Building a Binder Around an Acidic Loop

The most distinctive feature of this site is a glutamate that sits next to an aspartate in a surface loop, two negative charges side by side. The target is a nuclear transport factor 2 family protein from the Bacteroidota/Chlorobiota group. Around the loop lie helical residues, several of them small or nonpolar, and a sheet that offers tyrosines and further charged groups.

Target sequence: MWLLAGLLVALSAAGIRSADSSESFSDVREMNAVKDLVKQSYLHGAFNELNPDAMATGFHEDFAIFSAKGSELSRYEIADWVAGVRKRKADPEFDPEKNKWSYEFANVDVTEDAAQVKVQLSRDGKLIYTDYLSLLKFEDEGWRIVAKVYHRH

The binder is a minibinder of 90 residues.

Starting design: LIDENVDLSDPAERKKLLRELRAAARSIDRKLALRAKKGKPKDPEAEQQLAQQLRQAVEADDIEALMRLIKIYEEKFADDDSKNAAEHYH

Backbone model:
Amino acid sequence: MWLLAGLLVALSAAGIRSADSSESFSDVREMNAVKDLVKQSYLHGAFNELNPDAMATGFHEDFAIFSAKGSELSRYEIADWVAGVRKRKADPEFDPEKNKWSYEFANVDVTEDAAQVKVQLSRDGKLIYTDYLSLLKFEDEGWRIVAKVYHRH
Amino acid sequence: LIDENVDLSDPAERKKLLRELRAAARSIDRKLALRAKKGKPKDPEAEQQLAQQLRQAVEADDIEALMRLIKIYEEKFADDDSKNAAEHYH
């Protein structure tokens, strides 16, 4: 008396997981690289430290902030932003102890050489900004932030 | 304002300065082109000449020309838009 029950089922499920694990590991590494770049160049460099040299490590030299101005697209370019950062840092009323922002990465999405980061910035327990940062991976330089759009709450 | 005390003999300092000057020059070129498109140049011929000189200085990596031309823009042609934008952006 034989039992032929179900021995063939064990074959079908085993082979697929190896590929998913490999892709997940690569994606996590690139997600962490993008997060670290945004932390160092934007959140610490631009926001907390007001440091153009730190910004240059993560922002492309042709970076711009885009806004809707009525029916028109407004472009605020990195040169003007850096000039504003230098002016704020030199302001005698600037207090680094009161210039403390908290942030949360709401989404970090990476596909090959392109990424989008959603970050929310709060001060004094209040949500102030929701930023959308677009990134590209350059052959010679690695990841760079190339654009920002945002909402002020 | 660009730091004029940068040690230009230091290759790393020179590279950082040139990066900032190129970004500023490209920004000025776009602003002047937008004003021409909208029919609001302050001095159309002088602005066209400034844009051409900026593009040539960028191509040549000419730091001294870039600094001089950017200063001319800031003193003679810049609107208050840069000042207002700096007050409103994070």
């Amino acid at each position: 008396m034989w039992l032929l029950a179900g021995l063939l089922v064990a074959l079908s499920a085993a082979g697929i997981r190896s590929a998913d694990s490999s892709e997940s590991f690569s994606d996590v590494r690139e997600m962490n690289a993008v997060k670290d770049l945004v932390k160092q160049s934007y959140l610490h460099g631009a926001f907390n430290e007001l440091n153009p040299d730190a910004m240059a490590t993560g922002f492309h030299e042709d970076f711009a902030i885009f806004s809707a101005k009525g029916s028109e697209l407004s472009r605020y370019e990195i040169a003007d932003w850096v000039a504003g950062v230098r002016k704020r840092k030199a302001d005698p009323e600037f207090d680094p102890e009161k210039n403390k922002w908290s942030y949360e990465f709401a989404n970090v999405d990476v596909t090959e050489d392109a990424a989008q980061v959603k970050v929310q910035l709060s001060r004094d327990g209040k949500l102030i900004y929701t930023d959308y940062l677009s990134l590209l991976k350059f052959e010679d330089e690695g990841w760079r932030i190339v654009a920002k759009v945002y909402h002020r709450h | 304002l660009i730091d004029e005390n940068v040690d230009l003999s230091d290759p790393a300092e020179r590279k950082k300065l040139l990066r900032e000057l190129r970004a500023a020059a490209r920004s000025i070129d776009r602003k002047l082109a937008l004003r021409a498109k909208k029919g609001k140049p302050k001095d159309p011929e002088a602005e066209q000449q400034l844009a051409q000189q900026l593009r040539q200085a960028v191509e040549a990596d000419d730091i001294e020309a870039l600094m001089r031309l950017i200063k001319i823009y800031e003193e003679k042609f810049a609107d208050d838009d840069s000042k207002n934008a700096a007050e409103h952006y994070h």

Structures and binding effects alike are computed by models, not measured, so whether any of these designs really binds is unknown.

The acidic pair is the target's Glu61 and Asp62. The binder's first helix faces it with arginines 19, 22, 26 and 30, while the tail places Tyr89 and His90 against the sheet. Each step below applies its mutations to the incumbent, the best design so far.

The first step combines arginine 19 to glutamine with alanine 86 to isoleucine. In the binder's first helix, Arg19 lies against the target's Ala56 and Glu61, and its side chain hydrogen-bonds to the backbone of Phe59. Ala86, in the last helix, has no steady contact. The pair is predicted to bind more weakly, and the incumbent stays. The model gives no reliable placement for the variant; a likely factor is that glutamine lacks arginine's positive charge beside Glu61.

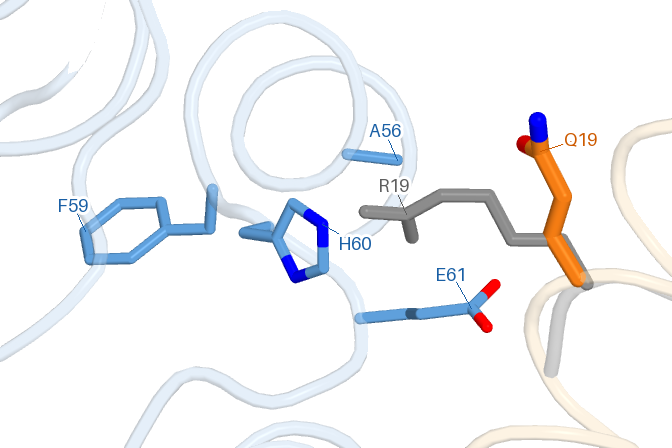
Arginine 19 to glutamine near target residues Ala56, Phe59 and Glu61, with the old side chain gray, the new one orange and the target blue. Only one of the repeated predictions is pictured each time, with dashes for its possible hydrogen bonds; the text goes by what most predictions agree on, which may be fewer bonds.

The second step joins glutamic acid 20 to glutamine with arginine 30 to asparagine. Binder Glu20 forms a salt bridge with target Arg86 but sits near the like-charged Asp53. Arg30 pairs with Glu77 and also rests on Arg75, a like charge. The change is computed to be strongly unfavorable, and it is dropped. No trustworthy pose emerges, but asparagine has no charge with which to hold Glu77, which may contribute.

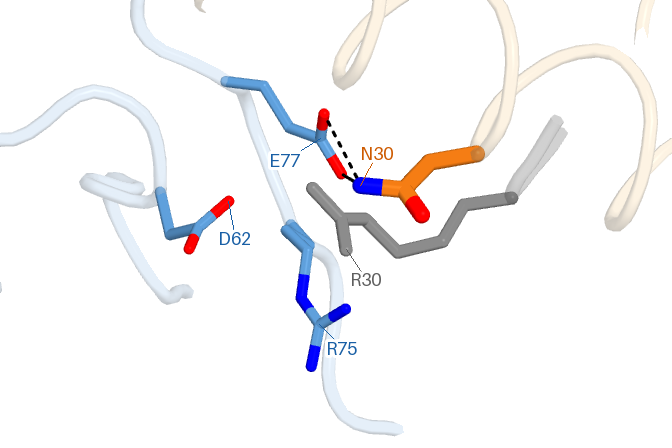
Arginine 30 to asparagine near target residues Asp62, Arg75 and Glu77.

Next come glutamic acid 20 to serine and arginine 26 to leucine. Glu20 has the contacts just described; Arg26 forms salt bridges with both Glu61 and Asp62 and lies against the latter. The predicted effect is strongly negative, so the incumbent is kept. The variant's contacts cannot be read with confidence. Leucine, being uncharged, probably leaves the acidic pair without a partner.

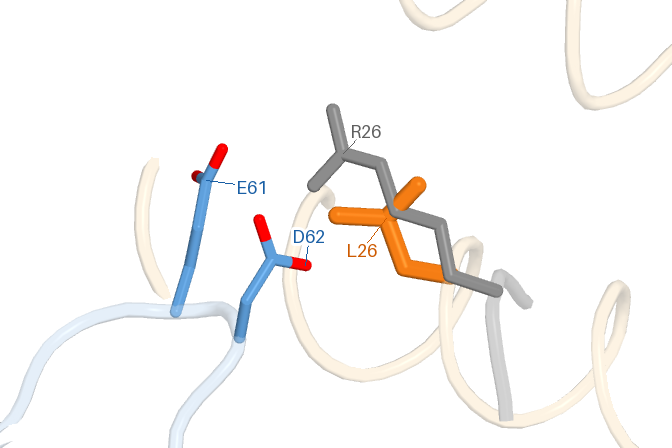
Arginine 26 to leucine beside target residues Glu61 and Asp62.

The fourth step tests lysine 31 to methionine and histidine 90 to arginine. Lys31, further along the first helix, makes a salt bridge with target Asp80. His90, at the end of the chain, nestles among Phe47, Tyr129 and Tyr150 and hydrogen-bonds to Asp131 and Lys148. Together the mutations are predicted to destabilize the complex, and they are not kept. The new pose is uncertain; one plausible cost is that methionine cannot pair with Asp80.

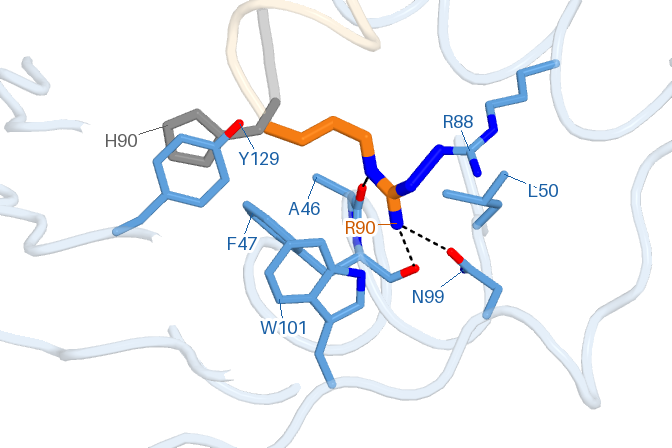
Histidine 90 to arginine near target residues Phe47, Trp101 and Tyr129.

In the fifth step, glutamic acid 20 to phenylalanine accompanies alanine 23 to glutamine. Glu20 still balances its Arg86 salt bridge against nearby Asp53, and Ala23 sits against Glu61. This combination is predicted to be highly deleterious, leaving the incumbent in place. The model does not settle on a dependable arrangement. Both new side chains are larger than the old ones, and crowding is a possible cause.

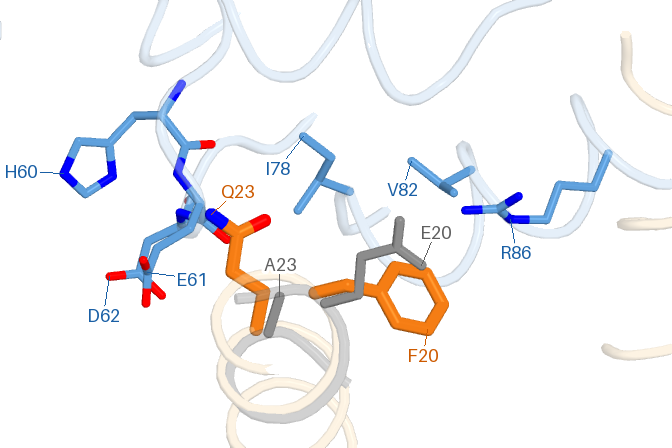
Alanine 23 to glutamine and glutamic acid 20 to phenylalanine near target residues Glu61, Val82 and Arg86, with the variant laid onto the earlier design's pose.

The sixth step pairs glutamic acid 20 to glutamine with arginine 26 to glutamic acid. The first removes the partner of Arg86; the second replaces the arginine that bridges to Glu61 and Asp62. The variant is predicted to bind far more weakly and goes no further. Its placement is unclear, but a negative side chain facing two negative residues should be repelled.

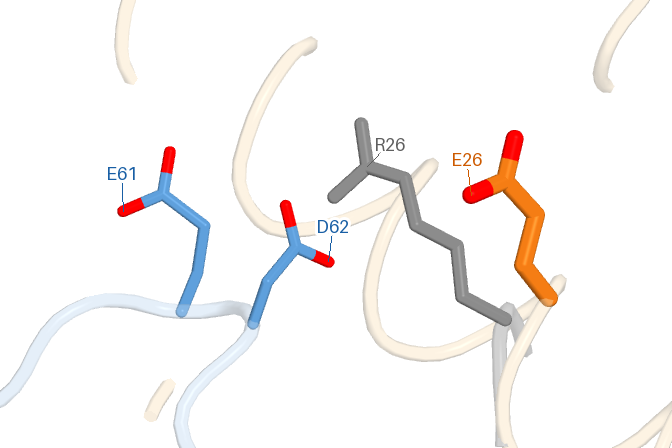
Arginine 26 to glutamic acid beside target residues Glu61 and Asp62.

Four mutations make up the seventh step: arginine 22 to asparagine, alanine 85 to isoleucine, tyrosine 89 to leucine and histidine 90 to isoleucine. Arg22 has a salt bridge with Glu61, Ala85 touches Tyr76, Tyr89 covers Ile65 and Tyr76, and His90 keeps its contacts with the sheet. The set is computed to be unfavorable and is set aside. No firm pose is available. Isoleucine's side chain cannot hydrogen-bond as histidine's can, which may be part of the loss.

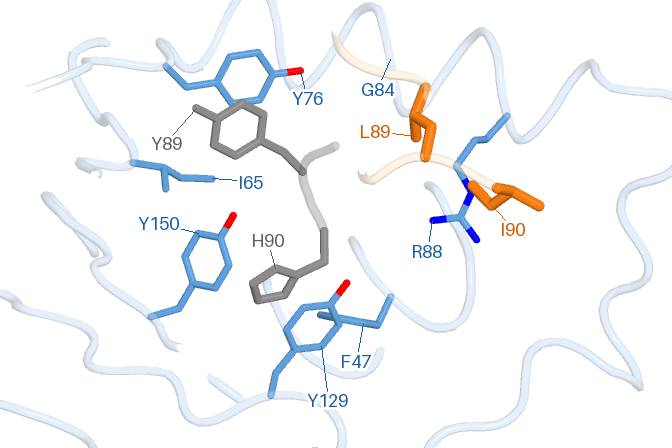
Histidine 90 to isoleucine and tyrosine 89 to leucine near target residues Phe47, Ile65, Tyr76 and Tyr129, with the variant laid onto the earlier design's pose.

The eighth step brings glutamic acid 13 to glutamine, lysine 16 to isoleucine, serine 27 to alanine and alanine 86 to serine. Lys16 has a salt bridge with Asp53 and Ser27 lies against Glu77, while positions 13 and 86 touch nothing steadily. The predicted effect is positive, and all four mutations are carried forward. Ile16 now only grazes Asp53, Ala27 still rests on Glu77, and the other two remain free of steady contact. These contacts do not explain the gain, and no single mutation can claim it.

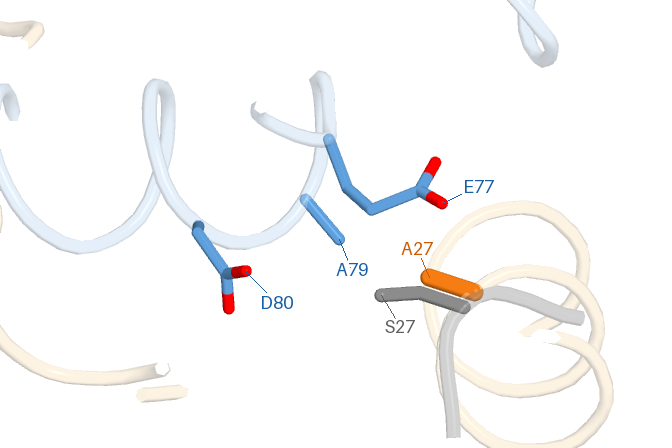
Serine 27 to alanine near target residues Glu77, Ala79 and Asp80.

The ninth step consists of arginine 22 to asparagine and glutamic acid 87 to phenylalanine. Arg22 pairs with Glu61, and Glu87, in the last helix, pairs with target Lys69. The double change is predicted to be deleterious, so the incumbent stands. Asn22 scarcely reaches Glu61, and Phe87 rests on Gly84. Elsewhere, Arg19 loses its contact with Glu61, and His90 loses Asp131 and Tyr150. Giving up two charged pairs is a likely reason.

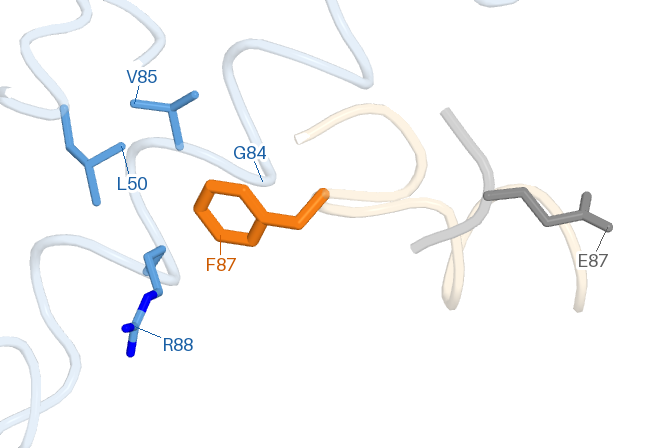
Glutamic acid 87 to phenylalanine near target residues Leu50, Gly84 and Arg88, with the old binder laid onto the new pose.

The tenth step returns to position 20, with glutamic acid 20 to leucine, and adds isoleucine 70 to valine. Glu20 still has its mixed surroundings of Arg86 and Asp53; Ile70, in the third helix, has no steady target contact. The pair is predicted to stabilize the complex by a large margin and becomes the incumbent. Leu20 settles against Ala56 and Val82. Leu1 also gains contact with Val82 and Arg22 with Glu61, though Arg19 loses its touch on Glu61. A nonpolar side chain probably suits these nonpolar neighbors, but the two mutations are not separated.

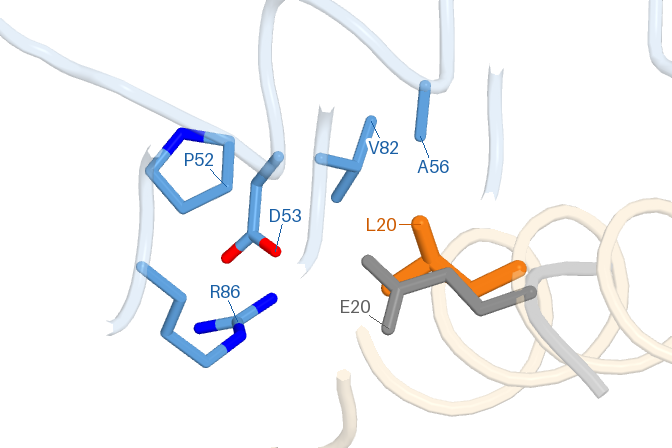
Glutamic acid 20 to leucine near target residues Asp53, Ala56, Val82 and Arg86.

Isoleucine 16 to histidine and arginine 30 to tyrosine form the eleventh step. Ile16 lies against Asp53; Arg30 now bridges to both Asp62 and Glu77, still close to Arg75. The outcome is computed to be strongly unfavorable, and neither mutation is retained. The interface is not resolved with confidence. Tyrosine's lack of positive charge between two acids may well matter.

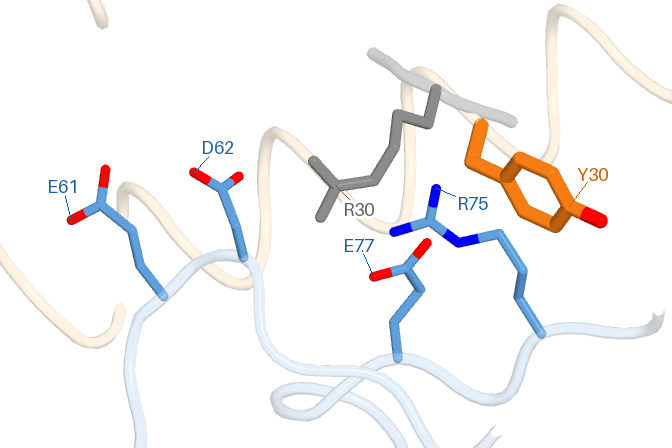
Arginine 30 to tyrosine near target residues Asp62, Arg75 and Glu77.

The twelfth step places arginine 30 to histidine beside histidine 90 to tyrosine. Arg30 has the same two salt bridges, and His90 touches Tyr129, Lys148 and Tyr150 while hydrogen-bonding to Asp131 and Lys148. The variant is predicted to bind more weakly and is discarded. His30 keeps a hydrogen bond to Glu77 and rests on it and Arg75, while Tyr90 moves onto Phe47, Trp101 and Tyr129. Leu1 also loses Val82. The lost salt bridges and tail hydrogen bonds plausibly outweigh the added aromatic contact.

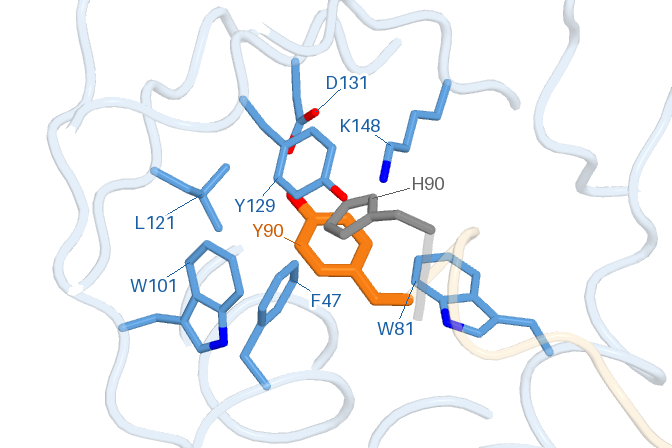
Histidine 90 to tyrosine near target residues Phe47, Trp101, Tyr129 and Asp131, with the old binder laid onto the new pose.

The thirteenth step is leucine 1 to lysine with arginine 19 to leucine. Leu1 covers Ala79 and Val82, and its backbone hydrogen-bonds to Arg86. Arg19 now forms a salt bridge with Glu141, near the like-charged Arg144. The predicted effect is negative, and the incumbent remains. Lys1 gains a salt bridge with Asp80 and touches Ala83, Leu19 rests on Ala56, and Arg26 loses contact with Asp62. The new charged pair apparently does not repay what is lost.

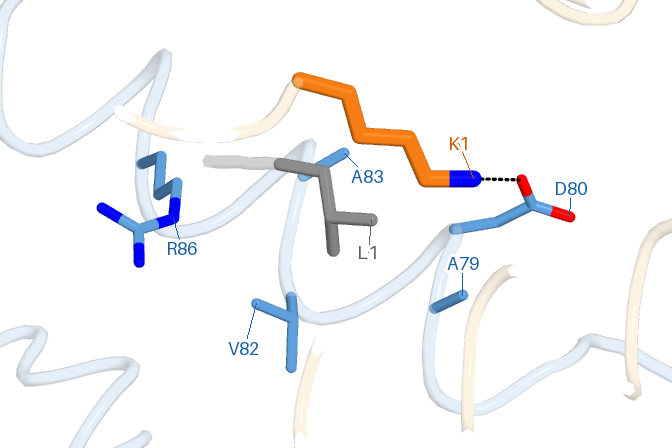
Leucine 1 to lysine near target residues Ala79, Asp80, Val82 and Arg86.

In the fourteenth step, isoleucine 2 to valine meets aspartic acid 61 to asparagine, the latter in a binder loop. Ile2 merely brushes target Arg86, and the binder's Asp61 has no steady contact. The two are predicted to be beneficial together and are carried forward. Val2 brushes Arg86 just as before, and Asn61 stays clear of the target. The contacts give no explanation.

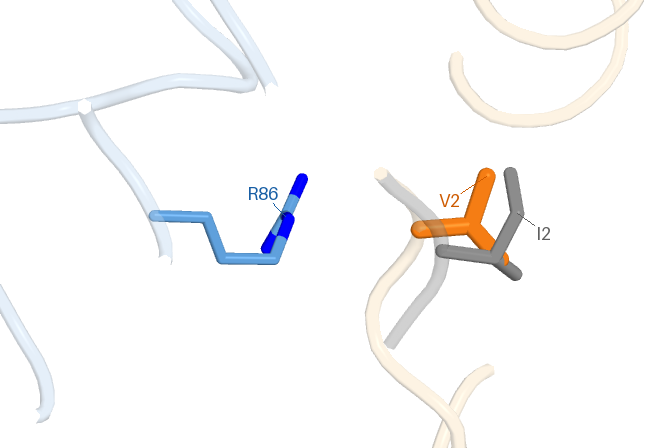
Isoleucine 2 to valine near target residue Arg86.

The fifteenth step makes four mutations: leucine 20 to alanine, alanine 24 to glycine, lysine 31 to valine and tyrosine 89 to histidine. Leu20 covers Ala56 and Val82, Ala24 grazes Ala79, Lys31 pairs with Asp80, and Tyr89 lies on Ile65 and Tyr76. The set is predicted to destabilize the complex severely and is rejected. No pose can be trusted, but alanine is smaller than leucine and probably covers less nonpolar surface.

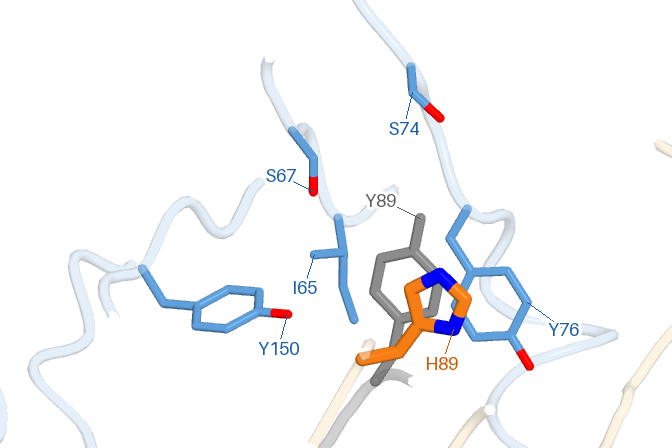
Tyrosine 89 to histidine near target residues Ile65, Tyr76 and Tyr150.

The sixteenth step pairs alanine 25 to glycine with aspartic acid 80 to proline, both in binder helices and neither with a steady target contact. The result is predicted to be neutral, and the incumbent is left unchanged. Both positions still make no steady contact, which fits the absence of a clear effect.

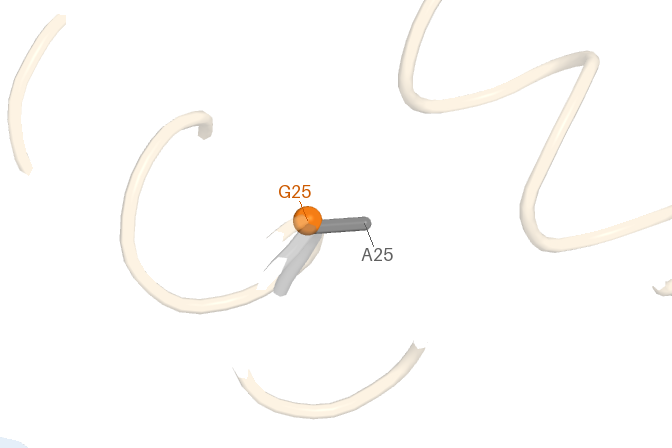
Alanine 25 to glycine, with no target residue close enough to be drawn.

The seventeenth step combines arginine 19 to glutamine, arginine 22 to lysine, alanine 24 to tryptophan and serine 86 to tyrosine. Arg19 pairs with Glu141 and Arg22 with Glu61; Ala24 grazes Ala79, and Ser86 hydrogen-bonds to Tyr76 through its backbone. The combination is predicted to be highly deleterious and is not adopted. The model offers no secure pose. Tryptophan and tyrosine are much larger than the residues they replace, so crowding is a reasonable suspicion.

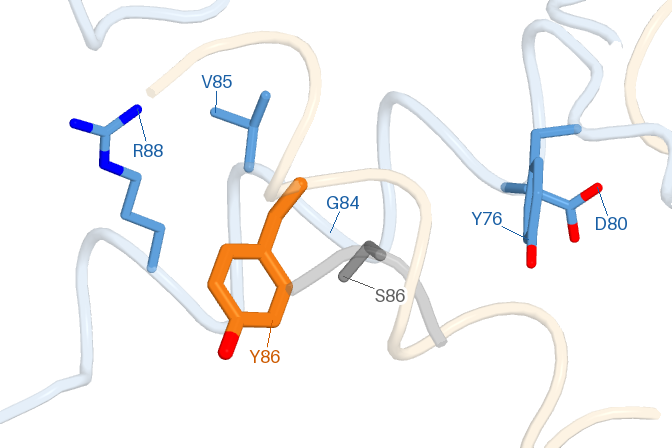
Serine 86 to tyrosine near target residues Tyr76, Gly84 and Arg88.

The best design is therefore the one from the fourteenth step, which is predicted to bind far more tightly than the starting design.

Final design: LVDENVDLSDPAQRKILLRLLRAAARAIDRKLALRAKKGKPKDPEAEQQLAQQLRQAVEANDIEALMRLVKIYEEKFADDDSKNASEHYH

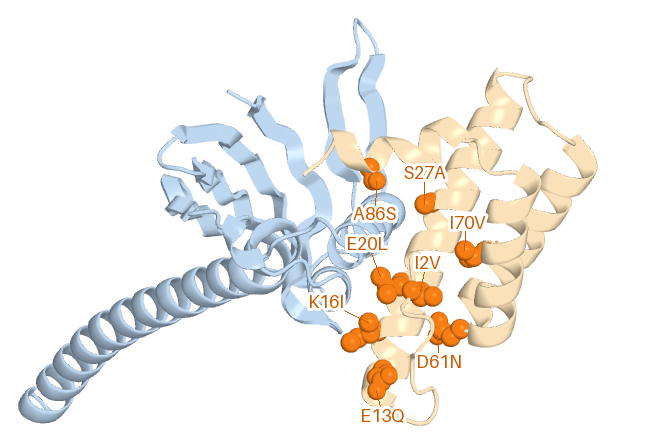
The whole final complex, with the target pale blue, the binder pale orange and the side chains that differ from the start shown as orange spheres.

What does this target want from a binder? No mutation is tried alone, so these lessons are what the predictions favor, not proven rules. The acidic loop and its surroundings favor arginine at binder positions 19, 22, 26 and 30, where it meets Glu141, Glu61, Asp62 and Glu77. Every replacement tried at these positions belongs to a losing combination, including lysine at 22, which keeps the charge. Lysine at 31, paired with Asp80, follows the same pattern.

Between these charges lies a nonpolar patch. Leucine at position 20 suits Ala56 and Val82, and Leu1 extends that cover. Glutamine, serine, alanine and phenylalanine at 20 all appear in losing sets, so being nonpolar may not be enough; size may matter too. Position 16 accepts isoleucine in an improved set, whereas histidine there appears in a losing one.

At the tail, keep Tyr89 over Ile65 and Tyr76, and His90 where it can both touch the aromatic residues and hydrogen-bond to Asp131 and Lys148. Small residues at 24, 85 and 86 are the safer choice. Avoid negative charge facing Glu61 and Asp62, the loss of established salt bridges, and bulk where the binder passes close to the target.